# Design review: a helical minibinder against a Lactuca DUF538 protein

The starting design was a 69-residue minibinder whose two helices lay against a DUF538 domain-containing protein from Lactuca. All structures here were modelled, and all binding effects were predicted from those models rather than measured.

Target sequence: MASINRSLLIALISIHLTTTAIATEIHDLLPEYGLPKGILPNAVDSYNISPTDGAFTVQLKRPCYVKFEDQTVYYSKNIKGKLSYGSVSDVSGIQAKELFLWLSVTGMDMDSGSDMLEFHVGALSKKLPADMFQDVPDCKSKAYAEDDESYSQSI

Starting binder: NNLEEKIRYIEELLAGGMRLLMEEMEAALAREEDEEERERIRERYARLMRALIRFAARLYEEVYEEAQQ

Modelled complex:
Amino acid sequence: MASINRSLLIALISIHLTTTAIATEIHDLLPEYGLPKGILPNAVDSYNISPTDGAFTVQLKRPCYVKFEDQTVYYSKNIKGKLSYGSVSDVSGIQAKELFLWLSVTGMDMDSGSDMLEFHVGALSKKLPADMFQDVPDCKSKAYAEDDESYSQSI
Amino acid sequence: NNLEEKIRYIEELLAGGMRLLMEEMEAALAREEDEEERERIRERYARLMRALIRFAARLYEEVYEEAQQ
Repeated sequence: MASINRSLLIALISIHLTTTAIATEIHDLLPEYGLPKGILPNAVDSYNISPTDGAFTVQLKRPCYVKFEDQTVYYSKNIKGKLSYGSVSDVSGIQAKELFLWLSVTGMDMDSGSDMLEFHVGALSKKLPADMFQDVPDCKSKAYAEDDESYSQSI
Repeated sequence: NNLEEKIRYIEELLAGGMRLLMEEMEAALAREEDEEERERIRERYARLMRALIRFAARLYEEVYEEAQQ
């Protein structure tokens, strides 16, 4: 029986690690935390989640504008927060448009009893049906979000 | 308390929004010499200021209704 040299063994181990080290896409991870996958757009470049406290960073390929029905949401290229089951806290990098103002989203909480996702916007909150975030939305440019609904038109 | 914090947030939104609208209107008027167009600019921003006041009023109503629940 021929002995396996060190270089061949290292190569075999490397092949096994590469074939078994499948990175989980963040949109597939979100449902495991009880959150809808559509809270983030499809332009994710990379992410990191601390296994000890849930602190996360998400890097997008570019800044994104998304419309969820009448709700326009902005995602900066760098998004941070703290992930736990059914909840995201200490969020930075996400803003929701109200009238002509961009308000910082500070957290999200899933209410499984009512299937509502509660968004925290500063000291205020707003609940939206979770099925609104069922699908991963396309990353759109600022022109898409620009004044289709001019705040002068809301008068 | 939670109610006071919400009210303060709404008041800060209103004040900040009004400041933003006044600054934008002043900039737009600074670039415009035609009096008819200047009047259209003033009228547009007056509508936006009224819309901001109505938005704040709706937020006050929601916050006070929550406090009564």

On helix 1, binder E5, K6 and Y9 met the target's G122–L124 stretch, L13 touched target L103, and L20 and L21 rested against target F100. On helix 2, binder L48 met target S152, A51, L52 and F55 lined target E98–F100, and L59 reached target L124. Each candidate was made from the parent, the best design up to that point.

## 1. E5V, Y9F, L20I and A56I

Binder E5 had touched target A123, Y9 target G122–L124, and L20 target F100, while A56 had no lasting contact. Predicted binding under these swaps was severely impaired, and the candidate could not be placed reliably. It added three β-branched side chains, which tend to suit helices poorly, but no single swap could be blamed.

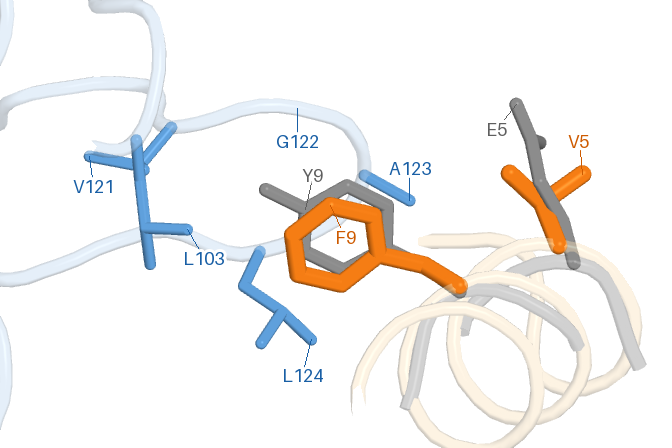
Y9F and E5V are overlaid on the parent's pose near target L103 and V121–L124, with old side chains gray, new ones orange and target residues blue. Each close-up shows one of several predicted models, with close polar atoms joined by dashes; the description keeps to bonds found in a majority of the models.

## 2. K6Y, Y9Q, L13A and L21F

These swaps replaced helix 1 residues that had met target G122–L124 (K6 and Y9), L103 (L13) and F100 (L21). Grafting them onto the parent greatly loosened its predicted grip, leaving no dependable pose. Losing the Y9 ring and shortening L13 may have removed needed hydrophobic cover.

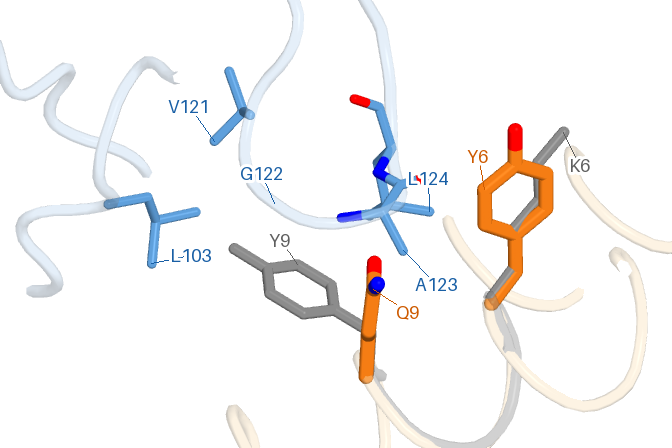
Y9Q and K6Y are overlaid on the parent's pose near target L103 and V121–L124.

## 3. L48I

Binder L48, on helix 2, had rested against target S152. With isoleucine introduced, the predicted verdict was a large impairment, and the docking became uncertain. The swap changed shape without changing size, and the contacts did not explain so large an effect.

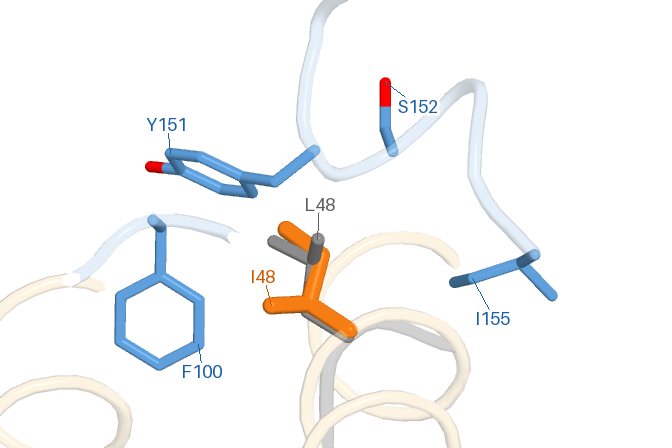
L48I is overlaid on the parent's pose near target F100, Y151, S152 and I155.

## 4. D34S

Binder D34 sat in the loop between the helices, clear of the target. Carrying serine there, the binder was predicted to attach about as firmly as before. S34 also stayed clear, which probably made the lost charge unimportant. The parent was retained.

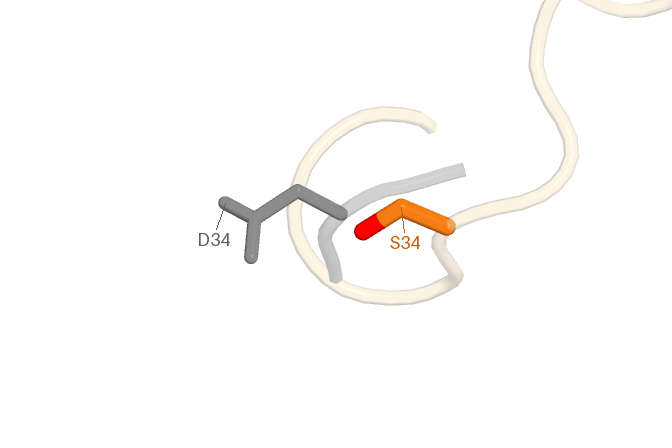
D34S is shown with no target residue close enough to draw.

## 5. E5Y, L13Q, L59F and V63I

Binder E5 had met target A123 and L13 target L103, while L59 and, faintly, V63 had touched target L124. Modelled binding under these swaps fell sharply, and no trustworthy pose emerged. A polar glutamine facing L103 or crowding around L124 could each have contributed.

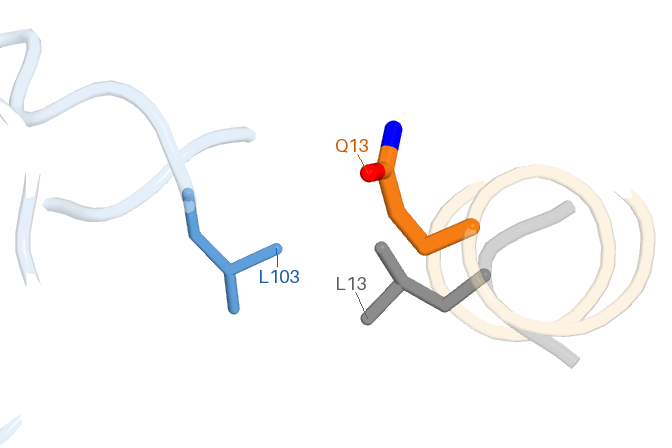
L13Q is overlaid on the parent's pose beside target L103.

## 6. Y9F, R47H, L48F and L52A

Binder Y9 had covered target G122–L124, R47 had grazed I155, L48 had met S152, and L52 had lain against L99 and F100. Together the swaps left the predicted grip far weaker and the placement unresolved. Alanine at 52 may have left a hydrophobic gap, though its effect was not isolated.

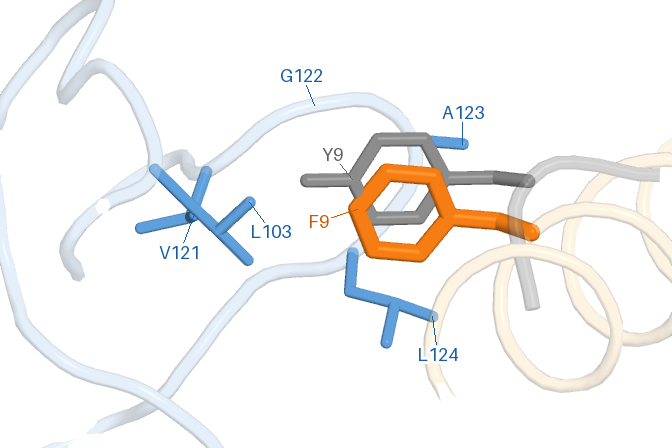
Y9F is shown near target L103 and V121–L124.

## 7. L52F

Binder L52, the contact for target L99 and F100, was now changed alone. The computed verdict was a large impairment, with no reliable docking. The bulkier ring may not have fitted among this parent's neighbouring side chains.

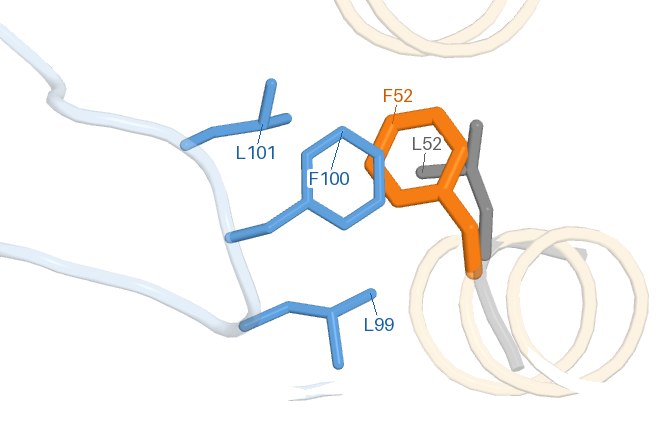
L52F is overlaid on the parent's pose near target L99, F100 and L101.

## 8. E24R, L48I, F55W and R58S

Binder L48 had touched target S152 and F55 target E98, while E24 and R58 had no persistent contacts. Carrying all four swaps, the binder was predicted to attach more firmly, and this candidate became the parent.

Binder R24 formed a salt bridge with target D148, replacing a like charge with a complementary one. I48 nestled against target F100, D148, Y151 and S152, and the larger W55 ring spanned target E98, L99 and L103. S58 stayed off the interface. Elsewhere, binder R44 gained target E149 and S152, Y9 gained V121, and L52 lost L99.

Charge pairing and broader packing plausibly drove the gain, but no swap could take sole credit. L48I had fared badly alone, so its effect seemed to depend on its companions.

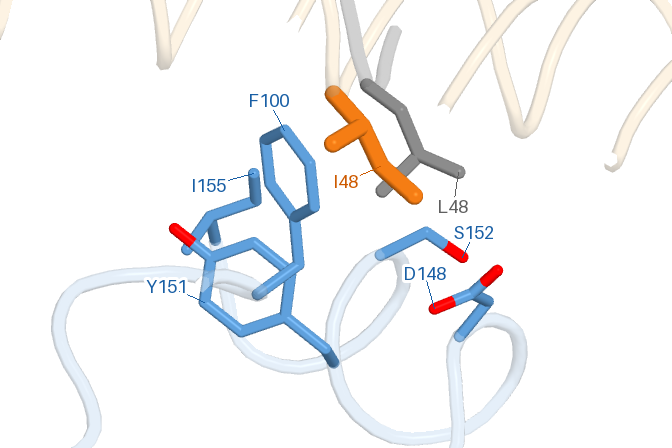
L48I is shown among target F100, D148, Y151, S152 and I155.

## 9. E5V, Y9F, L13I and R44K

Binder E5, Y9 and L13 had met target A123, V121–L124 and L103, respectively, and R44 had touched target S152 and formed a salt bridge with E149. Predicted binding under these swaps was much worse.

F9 and I13 kept their partners, but V5 only brushed A123 and K44 lost hold of the target. Binder Y45 also lost its hydrogen bond to target D148, and I48 drew away from that residue. Although binder A51 and L52 gained target L99, the weakened attachment to the acidic helix may have mattered more.

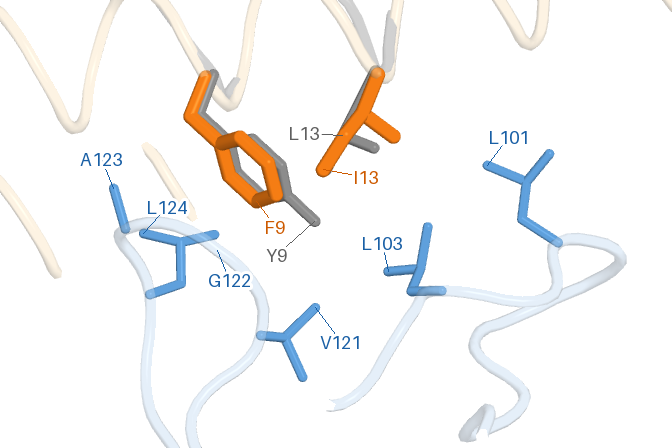
Y9F and L13I are shown near target L101, L103 and V121–L124.

## 10. G17S, L20T, R24Q and L52I

Binder G17 had skimmed target F100 and L101, L20 and L52 had met F100, and R24 had paired with D148. Grafting these swaps onto the parent drastically loosened its modelled grip, and the pose became unreliable. Removing the positive charge and adding polar groups beside F100 were both plausible causes.

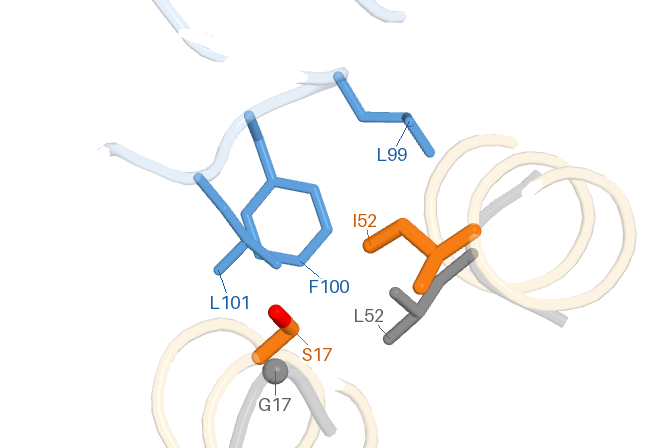
L52I and G17S are overlaid on the parent's pose near target L99, F100 and L101.

## 11. A51P

Binder A51 had made only glancing contact with target L99, Y151 and I155. With proline introduced, the prediction was a severe impairment, without a credible pose. Proline lacks the backbone NH needed for helical hydrogen bonding and probably distorted helix 2.

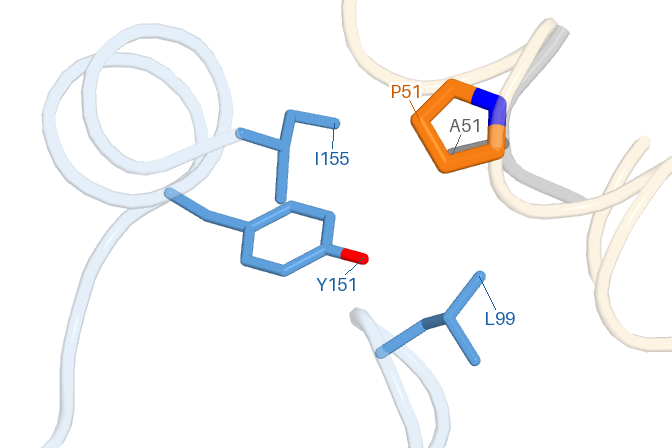
A51P is overlaid on the parent's pose near target L99, Y151 and I155.

## 12. R24V

Binder R24 had formed the salt bridge with target D148. Carrying valine instead, the binder was expected to attach far less firmly and could not be docked with confidence. Valine has neither arginine's charge nor its reach, so this lone swap suggested that the pairing was important.

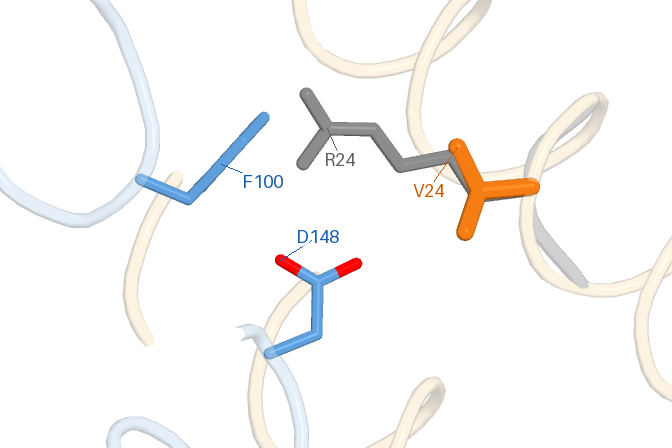
R24V is overlaid on the parent's pose near target F100 and D148.

## 13. L21N

Binder L21 had rested against target F100. Predicted binding under asparagine was roughly preserved, and the parent stayed. N21 still touched F100, suggesting that this position tolerated a polar group. Binder L52 regained target L99, while R44 lost its packing against target E149 and S152 and Y45 its hydrogen bond to D148. Those losses alone were therefore unlikely to explain candidate 9.

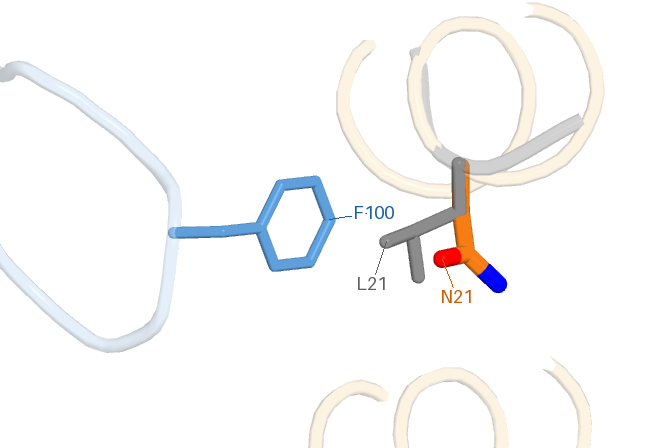
L21N is shown beside target F100.

## 14. L52F

In this parent, binder L52 had touched only target F100. Grafting in phenylalanine improved the predicted grip, and the swap was carried forward. F52 kept F100 and reached target L101, although binder Y9 lost target V121. The same swap had been strongly unfavorable in candidate 7, so the intervening changes, perhaps neighbouring I48 and W55, had apparently let the ring fit this hydrophobic loop.

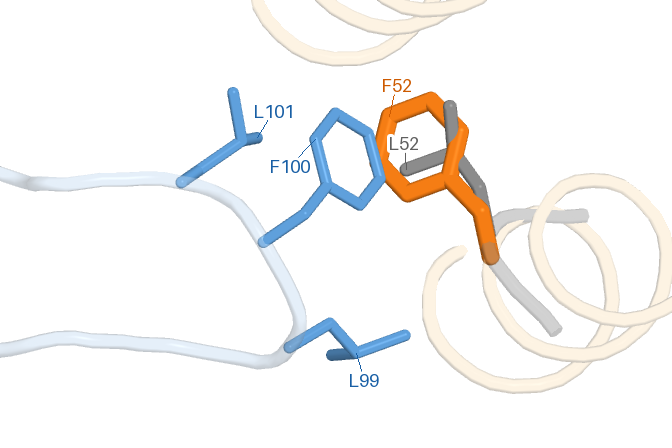
L52F is shown near target L99, F100 and L101.

## 15. A56I

Binder A56, on helix 2, had no lasting contact with the target. With isoleucine introduced, the computed verdict was improvement, and this became the parent. I56 also stayed off the target, but binder R44 gained target D148. Better packing between the binder's helices was a possible cause, which the contacts could not confirm.

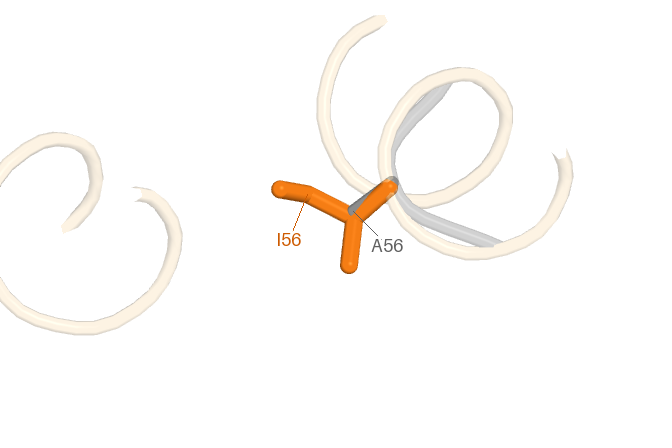
A56I is shown with no target residue close enough to draw.

## 16. L13Q

Binder L13 had lain against target L103. Carrying glutamine there, the binder was predicted to attach much less firmly, with no well-defined pose. An amide probably made a poor partner for that leucine. The parent was kept.

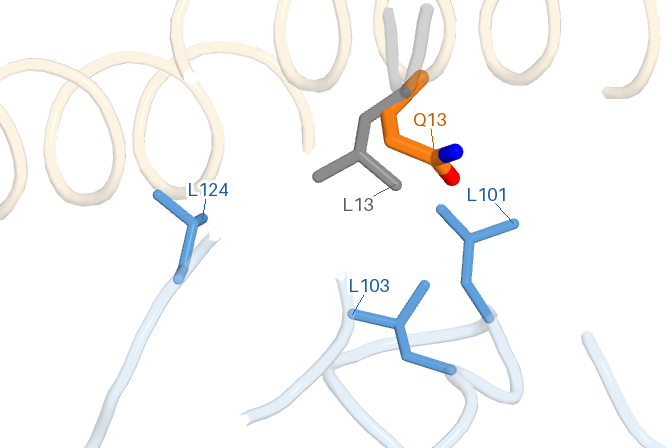
L13Q is shown near target L101, L103 and L124.

## The final design and what the target wants

Candidate 15 was the best overall, combining E24R, L48I, L52F, F55W, A56I and R58S. Its interface was confidently modelled, and its predicted binding was far better than the start's.

Final binder: NNLEEKIRYIEELLAGGMRLLMERMEAALAREEDEEERERIRERYARIMRAFIRWIASLYEEVYEEAQQ

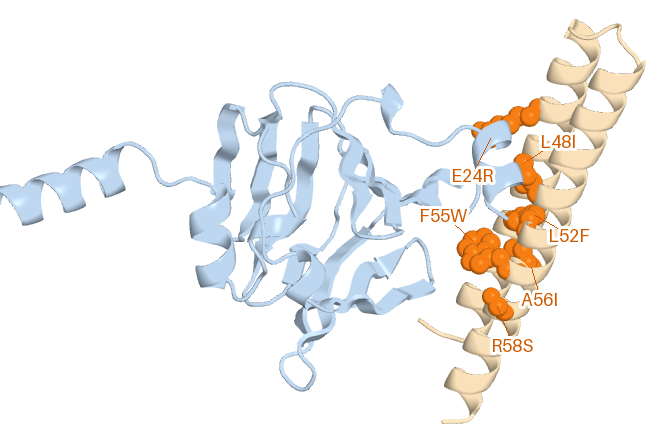
The final complex is shown with the target pale blue, the binder pale orange and side chains that differ from the start as orange spheres.

The predictions favored hydrophobic cover over target L99–L103, supplied by binder L13, L20, I48, F52 and W55. Isoleucine at 48 and phenylalanine at 52 were favored only alongside other changes. Binder I56 helped without touching the target. Y9, with E5, K6, I10 and L59, covered target G122–L124, though none of these was tested alone.

At the target's acidic helix, the predictions favored a long, positive side chain at binder position 24, with arginine pairing with D148. Binder R44 and Y45 also met D148, and R47 hydrogen-bonded to the backbone of target S152.

Binder positions 21 and 34 tolerated small polar residues. The predictions argued against glutamine at 13, valine at 24, proline at 51, and assuming that a swap would behave alike in every parent.